# A helical minibinder against (R)-mandelonitrile lyase

Here is our target, (R)-mandelonitrile lyase: MWASNGDINASGGLVTFEPGARSAWHTHPYGQYLMVTSGVGLIQEWGKPIREIHPGDVVWCPPDVKHWHGASPATAMTHLAVTGTVDGKNAEWLEKVTDDQYNDR

And here is our starting minibinder, 91 residues long: MQVVEFEASNGYRYVLTTDAPERERVVLRAFLQVLANLLEEGEKEEMLLLVRFFIRAQARKGKHAILEVYDKDGNVKASISKDKEYIKDLQ

The predicted pose of the binder on its target:
């Protein structure tokens, strides 16, 4: 995993979600790109329907938009996450995504 | 069009010319840093895969993207776009 150097920087890493696993609801104050490399992922912005994401997809997660992402129930999913970081802050983690929310598709 | 640049500690310069909006600049520069780290770690094929993913995704949105990599002496080591790739002694 690559860390920021302390100016206006970002961090990056490959993340794998097991089938059915997902992040909490969260925001990125400086934005994030997700680049799916394998599997089938799910992503949802607050107030919008869940979308599938597939290998080769690049998703821009805009600043201050509450969202979550994870794997589908059937497959694992791997993506690169490149997240904007200023002063060591790159995310605000909120509540967990409930089973009802995750399955609302 | 904008140009986003990152210079690695070994003197290599990563230059991305793209239609992506200015608000994405910080994260795009971070993307270049990730590519540099991958190349320096010997993960050239993973680095190239991610570049191609990014360029193809921009093209699907009708946006242009060209990545260029220069060594410390200014020699072009890579020039990658949707339609053309030039790669010579990258790493």
């Amino acid at each position: 995993m690559w860390a920021s150097n302390g100016d206006i920087n970002a961090s990056g890493g490959l993340v794998t979600f097991e089938p059915g696993a997902r992040s909490a609801w969260h925001t990125h104050p400086y934005g994030q790109y997700l680049m799916v490399t394998s599997g089938v992922g799910l992503i949802q912005e607050w107030g919008k329907p869940i979308r599938e994401i597939h290998p080769g997809d690049v998703v821009w997660c805009p600043p201050d938009v509450k969202h979550w992402h994870g794997a589908s129930p059937a497959t694992a999913m791997t993506h690169l996450a490149v997240t904007g970081t200023v002063d060591g802050k790159n995310a605000e983690w909120l509540e967990k995504v409930t089973d009802d929310q995750y399955n609302d598709r | 069009m904008q140009v986003v640049e990152f210079e690695a500690s070994n003197g290599y310069r990563y230059v991305l010319t793209t239609d992506a909006p200015e608000r994405e600049r910080v994260v795009l520069r971070a993307f270049l840093q990730v590519l540099a780290n991958l190349l320096e770690e010997g993960e050239k094929e993973e680095m190239l895969l991610l570049v191609r993913f990014f360029i193809r995704a921009q093209a699907r949105k009708g946006k242009h993207a060209i990545l260029e990599v220069y060594d410390k002496d200014g020699n072009v080591k890579a020039s990658i776009s949707k339609d053309k790739e030039y790669i010579k002694d990258l790493q």

The site is a surface of strands bordered by loops, and two binder helices lie against it. Helix 1 brings E24, V27, L28, F31 and V34 to a patch that includes target Y33, M35, W60, L80 and V82. Helix 2 adds L50, F53, F54, A57 and R60, extending the interface to target T37, G56 and V58.

Keep in mind that every structure and every effect on binding is a computed estimate, not a measurement. Each round mutates the best design so far, which we call the reference.

## Around the target's Y33, W60 and V58

Round 1 is E24R, and with it the binder is expected to bind about as tightly. The glutamate hydrogen-bonds to target Y33 and rests against both Y33 and W60. Arginine keeps the hydrogen bond and the W60 contact, suggesting that the sign of the charge matters little. The starting design remains the reference.

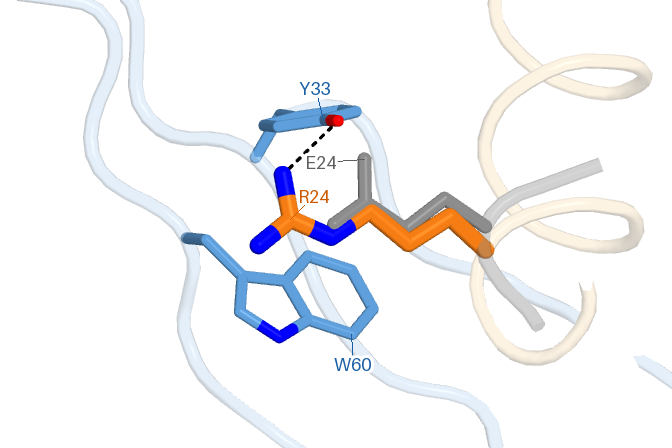
E24R, with the old side chain in gray, the new one in orange, and target Y33 and W60 in blue. Throughout, dashed lines are the polar contacts of just the one model drawn; a bond that most other predictions lack is treated as absent in the text.

Round 2, E24F, is predicted to reduce affinity. The variant cannot be placed reliably, so we have no new contacts to read. Phenylalanine's side chain cannot hydrogen-bond to target Y33, which may be the cost.

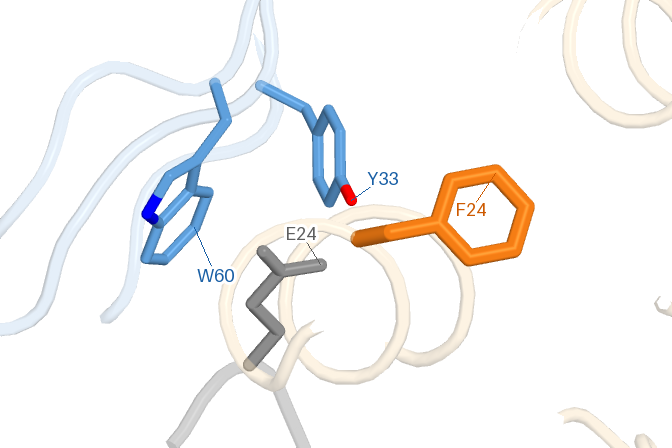
E24F beside target Y33 and W60, with the variant laid onto the earlier pose.

Round 3 brings F53A, probably as good a binder as the reference. The ring lies against target T37 and G56, whereas alanine only grazes V58. Apparently the ring adds little overall, but without a gain the reference stands.

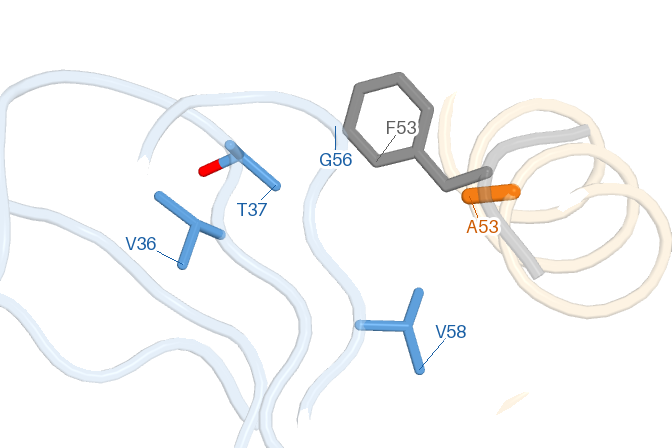
F53A with target V36, T37, G56 and V58.

In round 4, R23M appears to compromise predicted binding. The arginine only brushes target W60, and the variant's placement is uncertain, so the contacts do not explain this loss.

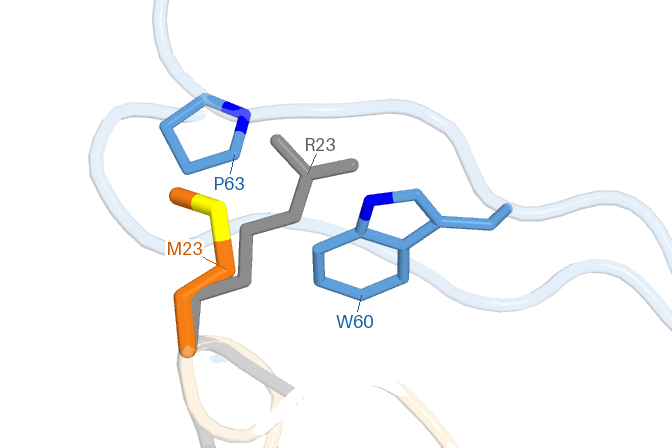
R23M near target W60 and P63, with the variant overlaid on the earlier pose.

Round 5 is V27M, and computed affinity decreases. The valine nestles among target G31, Q32, Y33, W60 and V82. No dependable arrangement emerges for methionine, but a longer side chain plausibly crowds this niche.

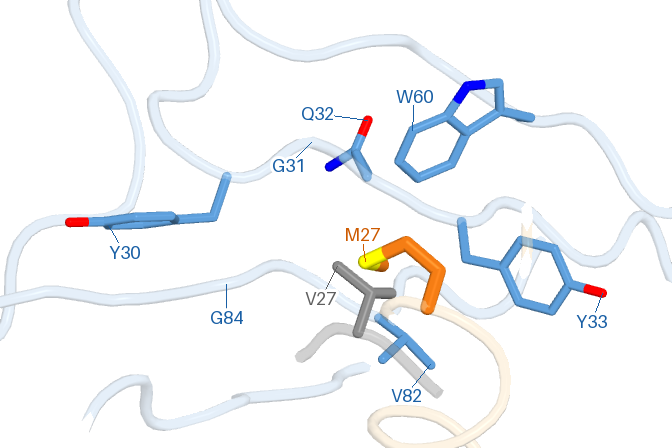
V27M among target G31, Q32, Y33, W60 and V82.

For A57L in round 6, the predicted outcome is a loss. The alanine sits directly against target V58. We cannot trust the variant's placement, though we might infer that leucine needs more room than helix 2 has here.

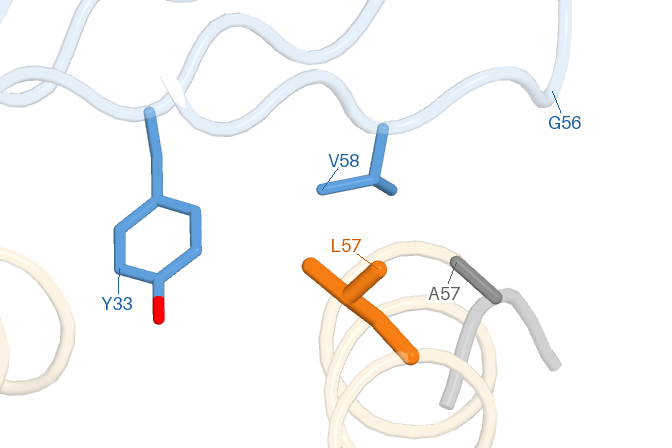
A57L with target Y33, G56 and V58.

## Along helix 1

With E24W/E41D, round 7, the binder is expected to bind less tightly. Tryptophan replaces the glutamate that hydrogen-bonds to target Y33, while binder E41 has no stable target contact to lose. The result echoes E24F, but with an uncertain complex and two mutations, we cannot assign blame. Our reference is still the starting design.

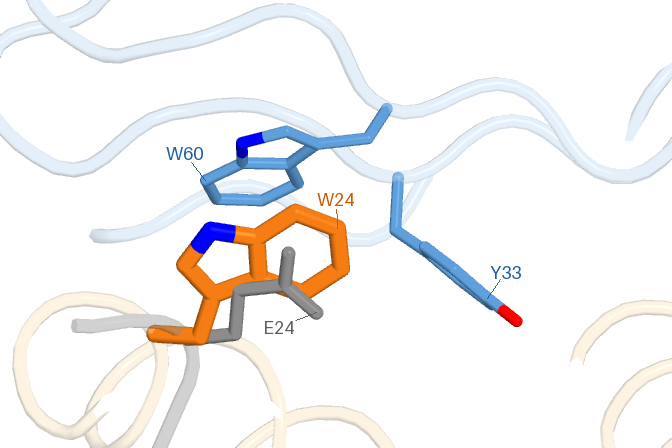
E24W beside target Y33 and W60.

Round 8, L38F, is predicted to enhance affinity greatly. Leucine makes no lasting contact with the target, whereas phenylalanine reaches target L14. The larger ring probably extends the hydrophobic interface, outweighing a lost contact between binder V27 and target G31. We carry L38F forward.

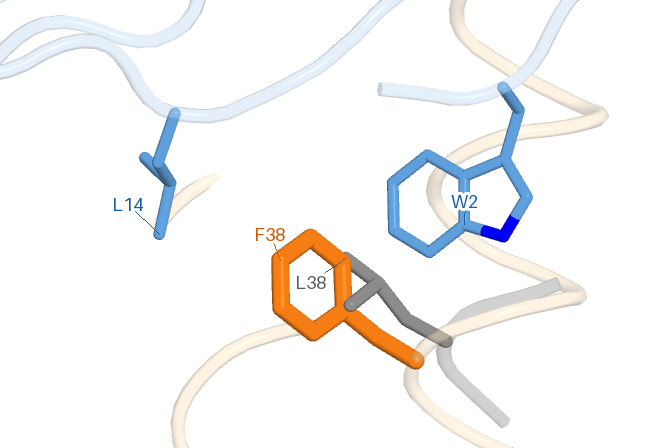
L38F with target W2 and L14.

In round 9, the V27T variant is probably about as good a binder as the new reference. Here valine touches target W60 and V82. Threonine keeps both, adds Q32 and Y33, and hydrogen-bonds to the backbone of target Y30 and G31. Contacts shift elsewhere too: binder V26 gains target Y30 and G84, while binder F31 and V34 lose target L80. The gains and losses may cancel, and the reference keeps its valine.

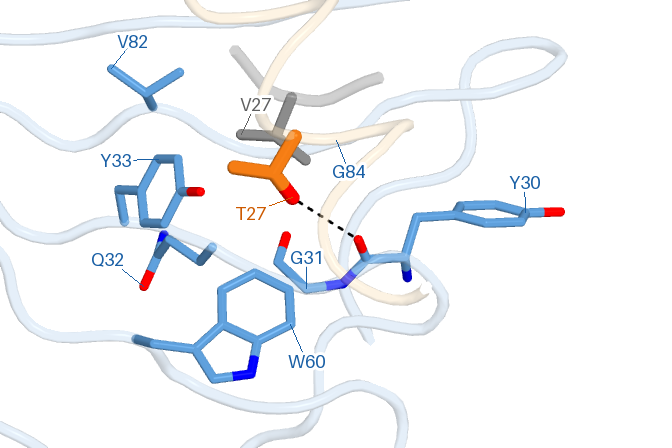
V27T with target Y30, G31, Q32, Y33, W60 and V82.

## Helix 2 at the target's G56 and V58

In round 10, F53M appears to boost modelled binding. Phenylalanine contacts target T37 and G56; methionine keeps G56 and trades T37 for M35, V36 and V58. Binder V26 and V27 also pick up contacts. Since alanine merely matches the ring, the likely advantage is a flexible hydrophobic chain that follows the strand surface. F53M joins the reference.

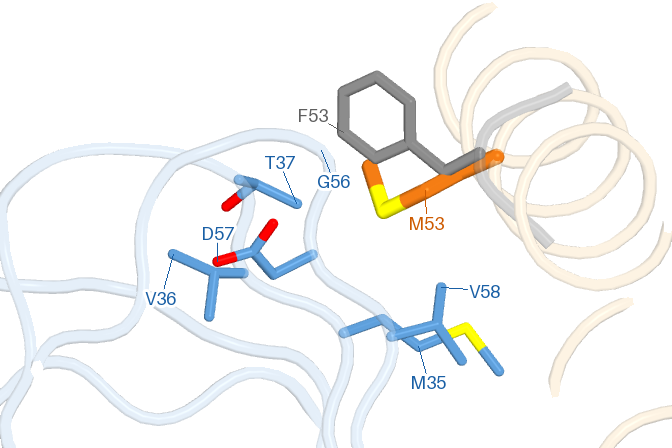
F53M with target M35, V36, T37, G56 and V58.

Round 11 is A57M, and predicted affinity falls sharply. Methionine keeps alanine's contact with target V58 and adds target D57. However, binder R60 loses its hydrogen bond to the target G56 backbone, and binder F54 and V26 lose target M35 and Y30, respectively. Taken with A57L, this suggests that extra bulk pushes the helix out of position.

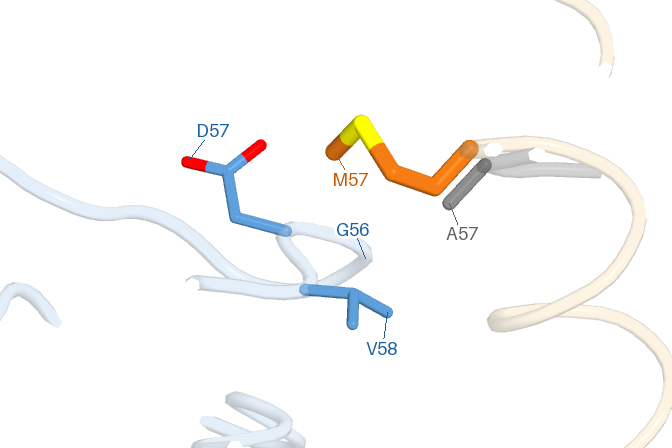
A57M beside target G56, D57 and V58.

## The target's loops and the patch around its L80

For R23W in round 12, the computed outcome is a large loss. In this reference the arginine leans on target P63. The variant has no reliable bound arrangement, so poor accommodation of the big ring is only a guess.

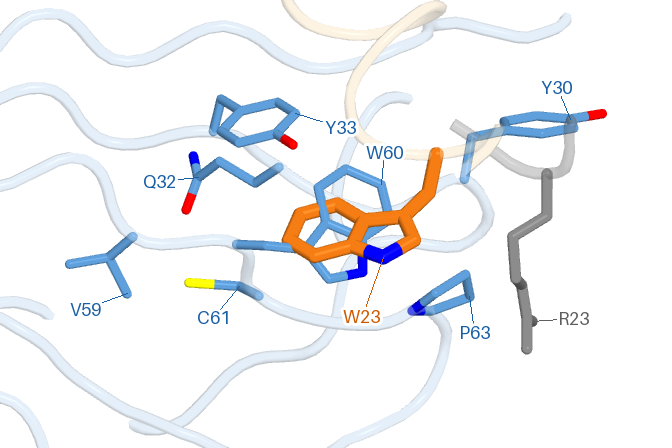
R23W near target Y33, W60 and P63, with the variant laid onto the earlier pose.

With V27T/L50F, round 13, the binder is expected to bind more tightly. Threonine, similar in shape to valine, keeps much of its packing and adds hydrogen bonds to the backbone of target Y30, G31 and G84. Phenylalanine retains leucine's contacts with target M35 and L80 and also reaches L14 and T37. Binder F38 now meets target L80, though binder F31 loses it and contacts with target W2 disappear.

V27T alone is neutral on an earlier reference, but L50F is never tested alone, so the credit belongs to the pair. We carry both forward.

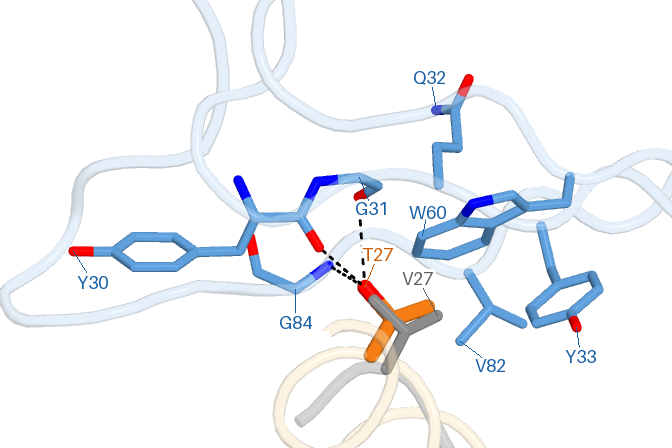
V27T among target Y30, G31, Y33, W60, V82 and G84.

Round 14, R23F, is predicted to reduce affinity. The arginine only skims target Y30, W60 and P62, while phenylalanine settles against target Y33. Meanwhile, binder E24 loses its hydrogen bond and packing with that tyrosine, and binder T27 loses its bond to target G31. The ring seems to displace more useful interactions.

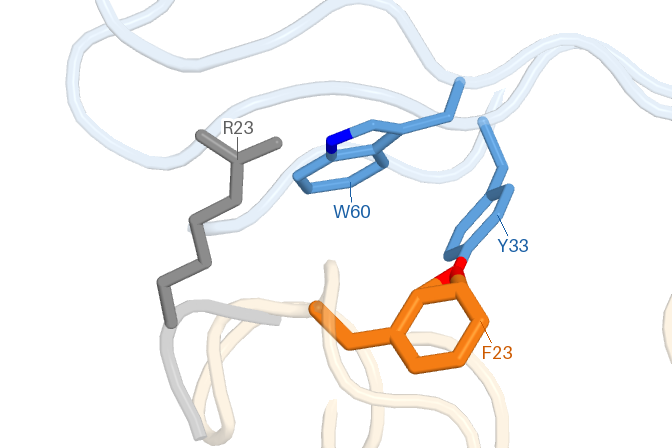
R23F with target Y33 and W60, the old binder laid onto the new pose.

In round 15, the F38L/F50V variant is probably a far weaker binder than the reference. Binder position 38 gives up target L80 and hardly reaches G12. Position 50 keeps target L80 but loses L14, M35 and T37. Smaller side chains likely leave this largely hydrophobic patch underfilled, although we cannot separate their contributions.

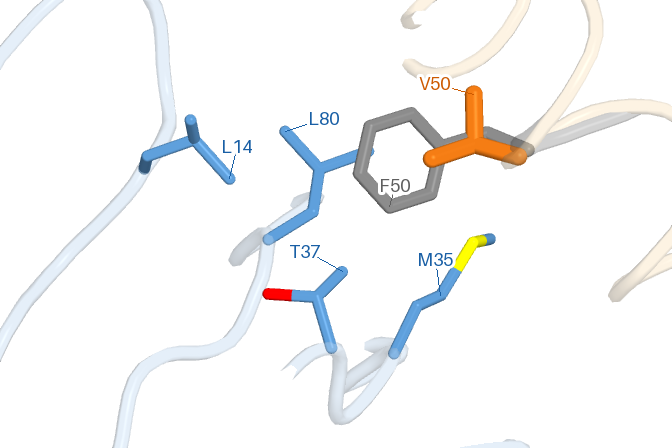
F50V with target L14, M35, T37 and L80.

In round 16, V26Y appears neutral for predicted binding. Valine touches target Y30, G84 and V86. Tyrosine keeps Y30 and V86, while binder L28 loses target Y33. These loops seem to tolerate a ring without rewarding it, and the reference stands.

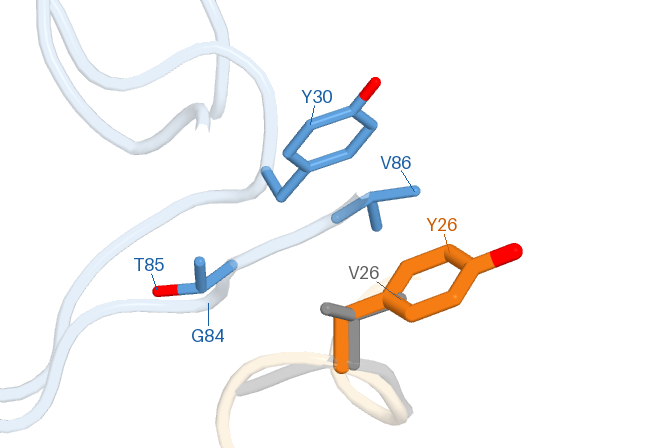
V26Y with target Y30, G84, T85 and V86.

## The whole interface

The best design carries V27T/L38F/L50F/F53M. Its interface is modelled with confidence, and it is predicted to bind far better than the start.

Here is its sequence: MQVVEFEASNGYRYVLTTDAPERERVTLRAFLQVLANFLEEGEKEEMLLFVRMFIRAQARKGKHAILEVYDKDGNVKASISKDKEYIKDLQ

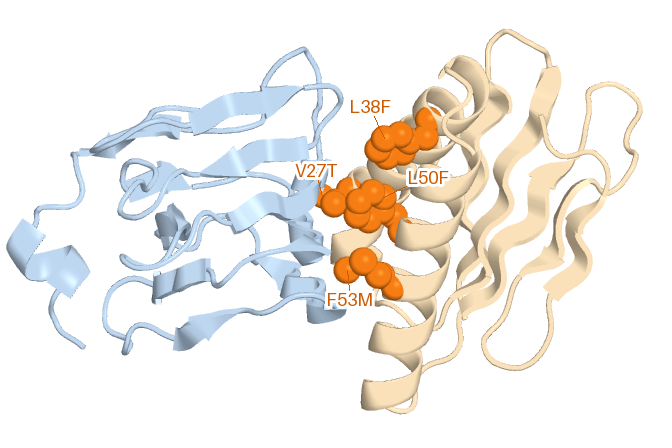
The final complex, with the target in pale blue, the binder in pale orange, and the side chains changed by V27T/L38F/L50F/F53M as orange spheres.

So what does this target want? The predictions favor broad hydrophobic coverage of its strands. Phenylalanines at binder positions 38 and 50 together cover target L14, M35 and L80, and a flexible methionine at 53 spans target M35 and V58. Binder L28, F31, V34 and F54 fill out that surface.

They also favor keeping the surrounding hydrogen bonds. Binder position 24 suits a long polar side chain, glutamate or arginine, that reaches target Y33. Position 27 suits a compact branched residue, with threonine able to bond to the target's loop backbone. Binder R60 bonds to target G56, though it is never mutated.

Finally, the predictions argue against bulk at binder position 57, methionine at 27, aromatic rings at 24, hydrophobic replacements for R23, and shrinking 38 and 50 together. They favor a larger side chain where it reaches uncovered target surface while leaving its neighbors' hydrogen bonds intact.